Client: The target is a DUF1330 domain-containing protein from Pseudomonadota: MPAYMVAEVEFIPGPALDHYRALAGAAIAAHGGTFLVRGQEKTVTEGEHRFRRVIIVAFPSLDAAERWYRSAEYAEALRASGKAMHRTLYLVDGVPP

The starting nanobody, numbered sequentially along its chain, is: QVQLVESGGGLAKPGGSLRLSCVATGTIDLIRIMGWYRQAPGKDRELVAEITSDGTANYADSVKGRFTISRDDAKNAVYLQMSDLKSEDTAVYYCNIFVLLRRGGVFENYDYWGQGTRVTVSS

Modelled complex:
């Protein structure tokens, strides 16, 4: 069953963001992740929204997404993210196809 | 709360060896990266070596081939074996860990730093 990583983000331009971008895609791909939304701005339709941009990555399973987040491959990107962005990030299980 | 205890610094002659140790205490959900940084007087702190949970190590160019980093996850420890020491290696060496912790029901990522241990290389 697919699972999704959803991040709502505000990017902070600079070296930390460049570093994050150089590493994050490879780490996601290493765990079977495929970008569905790659930081595009929301079209705000209803409600209040704290962050303008959204990242959505599909993973083969919730276990795969959890392994990605805890992985050695993602660790350095994750360290950079603290200076590269403000975000909330969560994993959610999908419905069966 | 997390604390780091460093040891193994001191005085060495050029060409000599030292082994630095750092042990993390406290409740930690995952130690993602362990590493050593150094700072010489009047200079910025710089990465010496770091090692991820899968054992992949990265070294500063100035220490490649002379220094070896390792970690022991059973002891929450990181080590720096320093060989062929040079006067340029004189600095305060700081242990660093990047960890996942649960605080207030929320998992977050933090860097922790040791107090530093001094390494002096002189004739």
């Amino acid at each position: 069953m697919p699972a999704y990583m959803v991040a709502e983000v505000e990017f902070i331009p600079g070296p930390a963001l460049d570093h994050y971008r150089a590493l994050a895609g490879a780490a996601i791909a290493a765990h079977g992740g495929t970008f569905l939304v790659r930081g595009q701005e929301k079209t705000v339709t209803e409600g209040e929204h704290r962050f303008r941009r959204v990242i959505i990555v599909a993973f083969p399973s919730l276990d795969a997404a959890e392994r990605w987040y805890r992985s050695a491959e993602y660790a350095e990107a994750l360290r950079a993210s603290g200076k590269a962005m403000h975000r909330t990030l969560y994993l959610v299980d999908g419905v069966p196809p | 709360q997390v604390q780091l205890v460093e040891s193994g610094g001191g005085l060495a002659k050029p060409g000599g060896s030292l082994r630095l140790s750092c042990v993390a205490t406290g409740t930690i959900d995952l130690i993602r990266i362990m590493g050593w940084y150094r700072q010489a007087p009047g200079k910025d702190r710089e990465l010496v070596a770091e090692i991820t949970s899968d054992g992949t190590a990265n070294y500063a160019d100035s220490v490649k081939g002379r220094f070896t980093i390792s970690r022991d996850d059973a002891k929450n420890a990181v080590y720096l074996q320093m060989s062929d020491l040079k006067s340029e290696d004189t600095a305060v060496y700081y242990c660093n860990i990047f960890v996942l912790l649960r605080r207030g029901g929320v998992f977050e990522n933090y860097d922790y730093w040791g107090q530093g241990t001094r390494v002096t290389v002189s004739s």

Consultant: Every structure and binding outcome here is computed rather than measured.

Client: Do the binder edits I33T, T52I, S53P and D111Y bring about stronger binding than the starting design's?

Consultant: No, predicted binding weakens sharply. Originally, binder Ile33 in CDR1 rests against target Ala75 and Arg79, and Asp111 in CDR3 forms a salt bridge with that arginine. Thr52 and Ser53 in CDR2 only graze target Ala72. The variant has no reliable pose, but lost packing and charge pairing around Arg79 may be responsible.

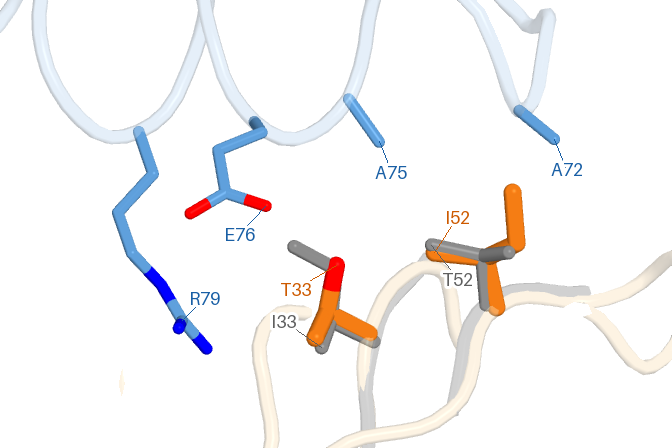
I33T and T52I overlaid on the earlier pose near target Ala72, Ala75 and Arg79, with old side chains gray, new ones orange and target residues blue. In every panel, a dashed line is a polar contact in that particular model; the discussion ignores those that don't recur across predictions.

Client: Is the effect of L30Y, R32I, T52F and D111A on affinity positive, negative or null?

Consultant: Strongly negative, as predicted. In the starting CDR1, Leu30 lies against target Arg70, while Arg32 hydrogen-bonds to the backbone of target Tyr69 and touches Leu78. Isoleucine's side chain cannot donate that bond, and alanine cannot keep Asp111's salt bridge, though the new arrangement is uncertain.

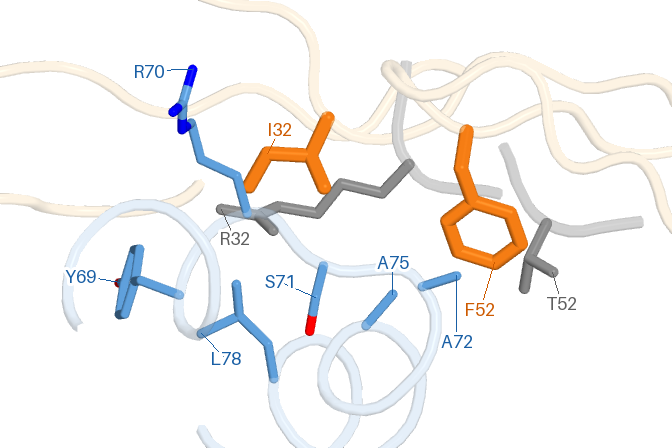
R32I and T52F near target Tyr69, Ala72 and Leu78.

Client: What would you expect from L30W, R32Y, F98S and L100Y?

Consultant: Expect much weaker binding, with no dependable pose. Binder Phe98 normally covers target Leu78 and Arg79, while Leu100 skims target Tyr69 and Arg70. Serine gives up that ring surface, and the added aromatics may crowd the interface.

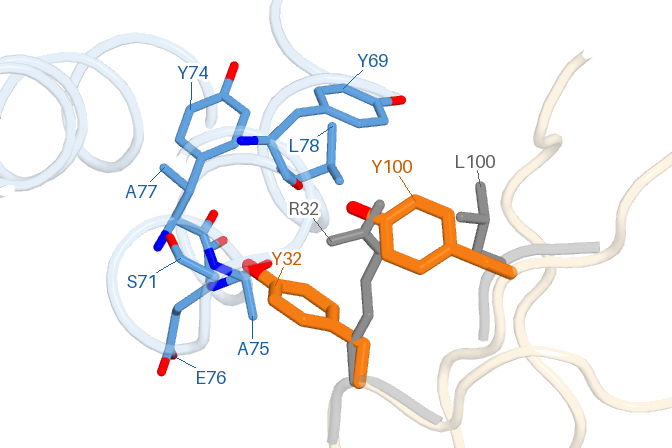
R32Y and L100Y overlaid on the earlier pose near target Tyr69, Ala75 and Leu78.

Client: Should the L30I, D111E variant be considered a downgrade?

Consultant: Yes, a large predicted downgrade, despite conservative chemistry. Different branching could disturb packing against target Arg70, and a longer acid could misalign with Arg79. Without a trustworthy pose, the contacts cannot explain so large a drop.

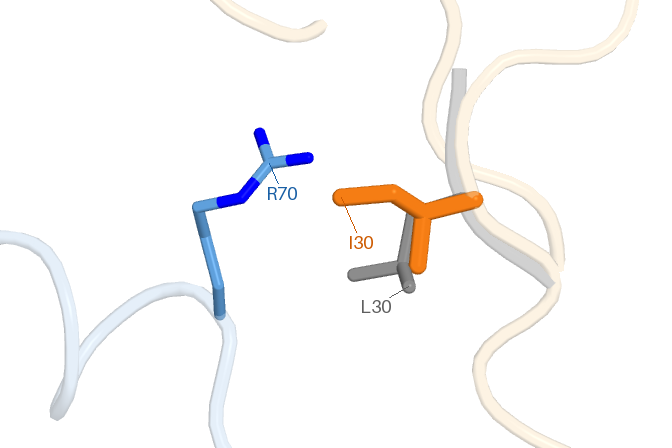
L30I overlaid on the earlier pose beside target Arg70.

Client: Should I expect L30V, R32E, D54L and D111Q to boost binding?

Consultant: No, expect a steep decline. The edits shorten binder Leu30, reverse Arg32's charge, replace Asp54 beside target Ala72 and neutralize a partner of target Arg79. Any could contribute, and the binder's placement is unresolved.

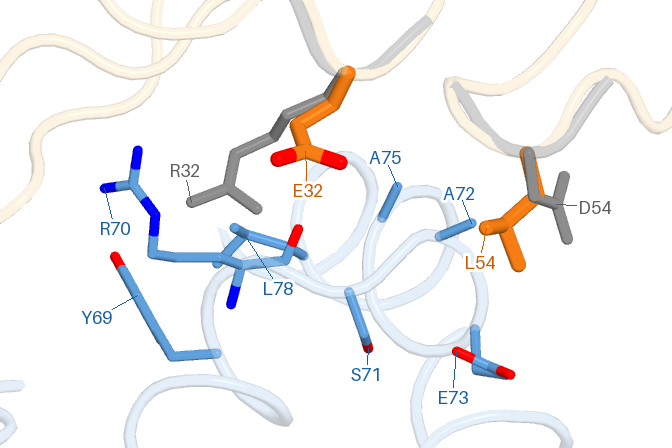
R32E and D54L overlaid on the earlier pose near target Tyr69, Ala72 and Leu78.

Client: Do R32G and N58D strengthen binding?

Consultant: No, modelled binding weakens greatly, and no convincing pose emerges. Binder Asn58 has no stable target contact, so the likelier cause is glycine, which strips away the side chain reaching target Tyr69 and Leu78 and may loosen CDR1.

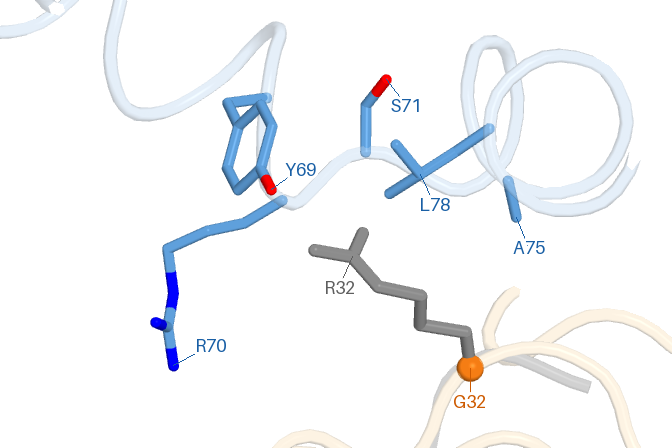
R32G overlaid on the earlier pose near target Tyr69 and Leu78.

Client: How do L30R, R32I, T52V and D54E affect affinity?

Consultant: The predicted effect is strongly negative. Binder Arg30 would put positive charge where leucine meets target Arg70, and Ile32 forfeits the bond to target Tyr69. Both are inferences, since the variant's pose is unreliable.

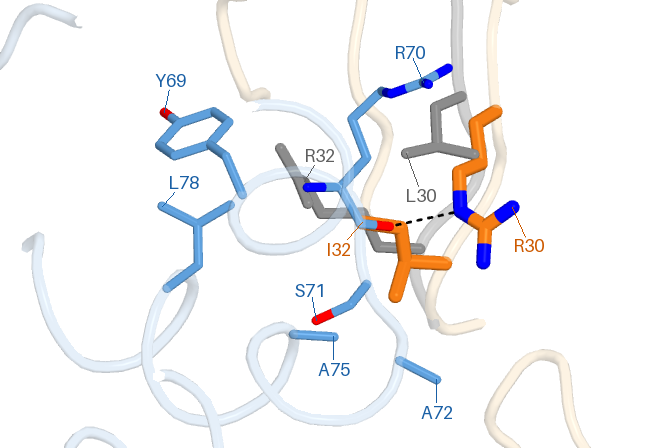
R32I and L30R near target Tyr69, Arg70 and Leu78.

Client: What would you expect if R32H and F107Y were applied?

Consultant: Expect stronger binding, probably; this variant becomes the current lead. In CDR3, Phe107 has no lasting contact, but Tyr107 hydrogen-bonds to target Glu66 and Arg70 and lies against Tyr69 and Arg70. A ring tipped with a hydroxyl plausibly suits this aromatic, charged patch. Binder His32 trades arginine's contacts for packing against target Arg70 and Ala75.

Elsewhere, binder Leu100 settles against target Arg70 and binder Arg102 pairs with target Glu66, while binder Asn109 releases target Tyr69 and Leu78. Neither edit can take sole credit.

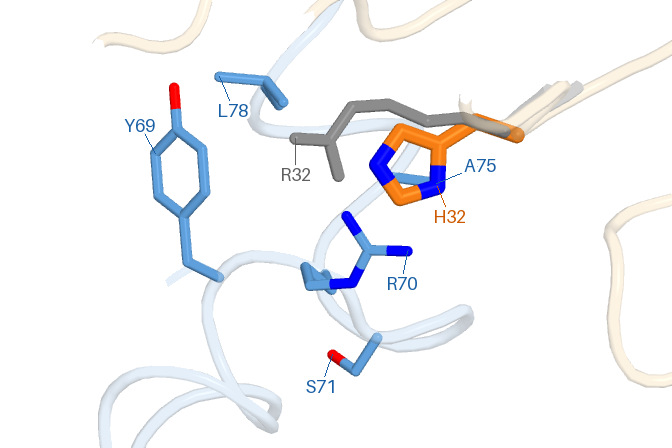
R32H near target Tyr69, Arg70 and Ala75.

Client: Is T52M with Y107L a downgrade from the current lead?

Consultant: Yes, a predicted downgrade. Binder Met52 reaches target Glu76, but Leu107 retains only the contact with target Tyr69. Binder Arg102 also loses its salt bridge and sits near the like charge of target Arg70. The lost polar contacts apparently outweigh the added packing.

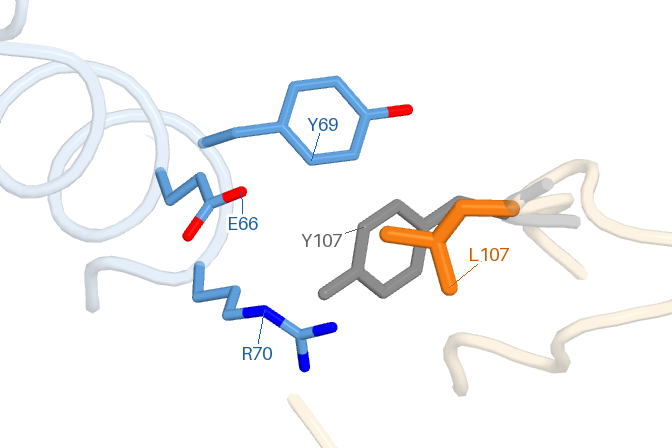
Y107L beside target Glu66, Tyr69 and Arg70.

Client: Should I expect a boost from I33L, N96S, Y107W and D111Y?

Consultant: No, expect a large decline, with no credible pose. Binder Ile33, Asn96 and Asp111 all engage target Arg79, through packing, a hydrogen bond and a salt bridge respectively. Changing them together probably disrupts that site, while Trp107 lacks tyrosine's hydroxyl.

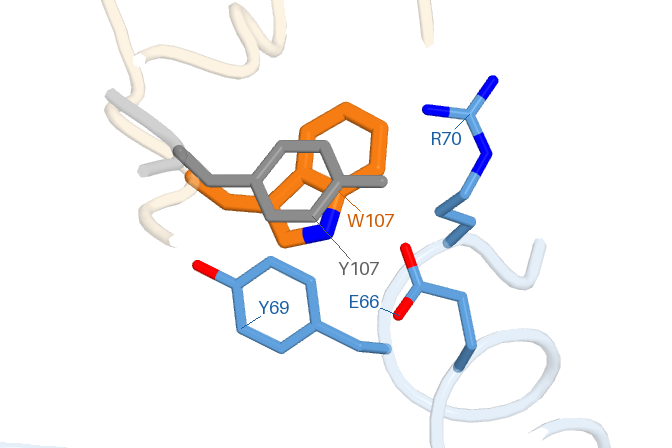
Y107W overlaid on the earlier pose beside target Glu66, Tyr69 and Arg70.

Client: Do H32L and T52S give stronger binding than the current lead's?

Consultant: Yes, stronger binding is predicted, and both edits carry forward. Binder Leu32 keeps histidine's contact with target Ala75 but drops Arg70, and Ser52 grazes target Ala72 just as threonine does. Leucine may suit alanine's nonpolar methyl group, but the contacts do not clearly explain the gain.

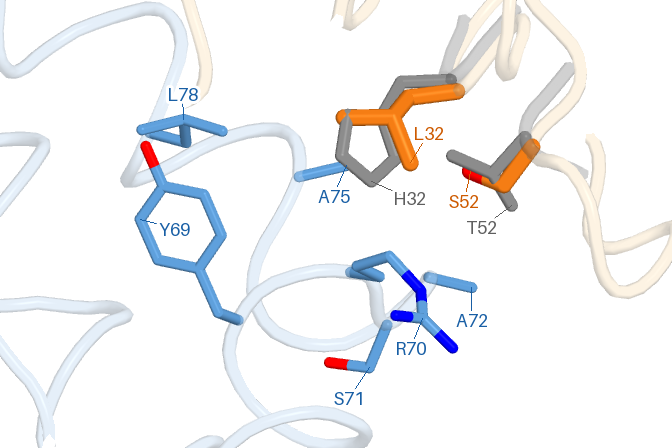
H32L and T52S near target Arg70, Ala72 and Ala75.

Client: Is the effect of S52L, D54N, R102K and N109H positive, negative or null?

Consultant: Positive in the prediction, making this the current lead. Binder Leu52 now sits against target Ala72, and Asn54 keeps its own contact there without placing negative charge near target Glu73. Binder Arg102 has no steady contact in the preceding lead, whereas Lys102 forms a salt bridge with target Glu66.

Binder His109 turns a glancing touch into packing against target Leu78, although binder Leu100 leaves that residue. Framework Tyr37 also gains a hydrogen bond to target Arg79. Better packing and charge matching may both contribute.

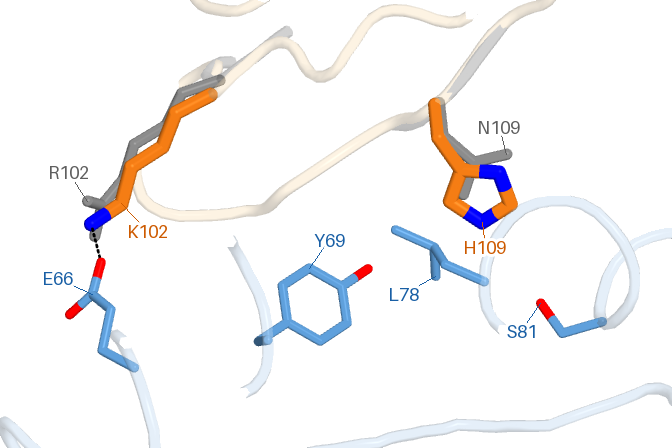
N109H and R102K near target Glu66, Tyr69 and Leu78.

Client: What would you expect from N54Y, L100P, Y107L and D111V?

Consultant: Expect far weaker binding. The new side chains cannot reproduce binder Tyr107's hydrogen bonds or Asp111's salt bridge. Proline may also distort CDR3 where Leu100 meets target Tyr69 and Arg70, though the pose is too uncertain to tell.

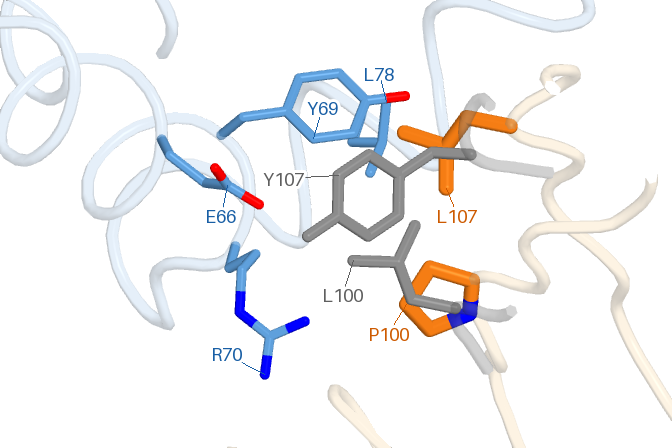
Y107L and L100P overlaid on the earlier pose near target Glu66, Tyr69 and Arg70.

Client: Would N54L with N96E count as a downgrade?

Consultant: Yes, a computed downgrade. Binder Leu54 still touches target Ala72, and Glu96 exchanges asparagine's hydrogen bond for a salt bridge to target Arg79, but binder Tyr37 loses its bond there. With binder Glu50 and Asp111 already paired to that arginine, another acid may overload the site.

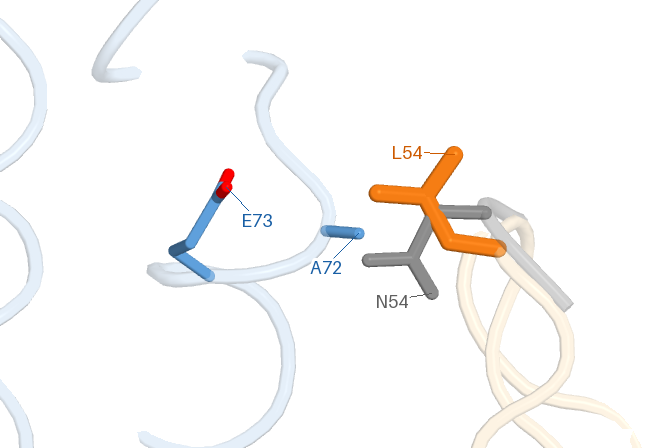
N54L beside target Ala72 and Glu73.

Client: Should I expect L32Q and N54G to boost binding?

Consultant: No, expect a decline. Binder Gln32 stays against target Ala75 and adds a hydrogen bond to Arg70's backbone. However, binder Gly54 hardly reaches target Ala72, and binder Tyr37 loses its bond to target Arg79. The new bond seemingly cannot cover those losses.

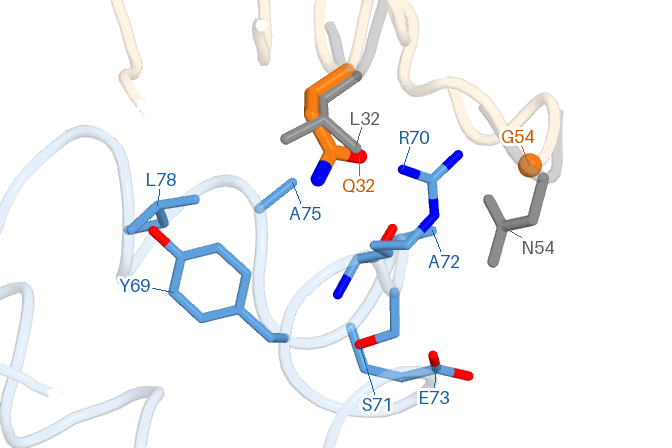
L32Q and N54G near target Arg70, Ala72 and Ala75.

Client: Do L32F and L100R bring about stronger binding?

Consultant: No, predicted binding weakens severely. Binder Phe32 contacts target Tyr69 and Leu78 instead of Ala75, while Arg100 keeps target Tyr69 but brings positive charge near Arg70. Binder His109 gains a hydrogen bond to Tyr69, yet binder Ile33, Tyr37 and Asn54 lose contacts with target Glu76, Arg79 and Ala72 respectively. Bulk and repulsion may be shifting the whole interface.

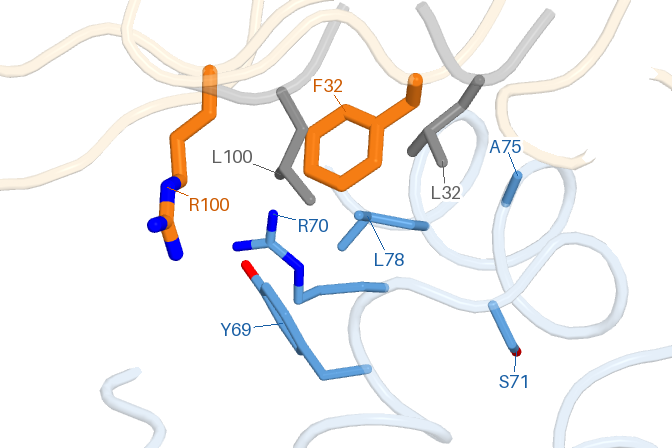
L32F and L100R near target Tyr69, Arg70, Ala75 and Leu78.

Client: Which design comes out best overall?

Consultant: The one carrying R32L, T52L, D54N, R102K, F107Y and N109H relative to the start. It has a confidently modelled interface and far better predicted binding than the original: QVQLVESGGGLAKPGGSLRLSCVATGTIDLILIMGWYRQAPGKDRELVAEILSNGTANYADSVKGRFTISRDDAKNAVYLQMSDLKSEDTAVYYCNIFVLLKRGGVYEHYDYWGQGTRVTVSS

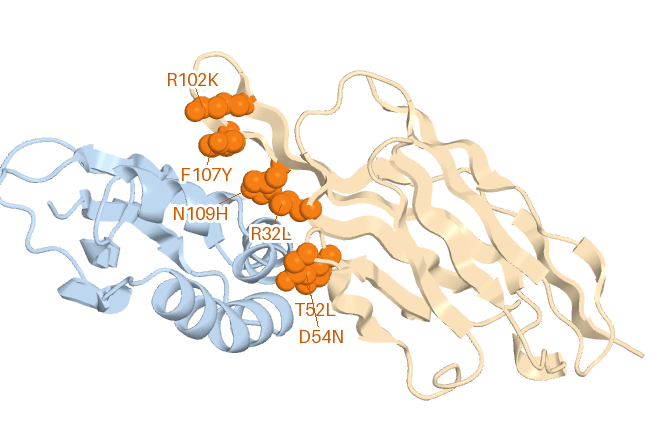
The final complex, with the target pale blue, the binder pale orange and side chains that differ from the start as orange spheres.

Client: What does this target want from a binder?

Consultant: On this largely helical site, the predictions favor surrounding target Arg79 with the binder's acids Glu50 and Asp111, hydrogen-bonding Tyr37 and Asn96, and nonpolar Ile33 and Phe98. Around target Glu66, Tyr69 and Arg70, they favor tyrosine at binder position 107, a positive lysine at 102 and leucines at 30 and 100. Binder Leu32 covers target Ala75, binder Leu52 and neutral Asn54 meet target Ala72, and binder His109 lies against target Leu78.

They disfavor replacing binder Asp111 or Tyr107, adding an acid at 96, placing positive charge near target Arg70, and using glycine at 32 or 54 or a large aromatic at 32. Every variant combines edits, so each preference for a single position remains an inference.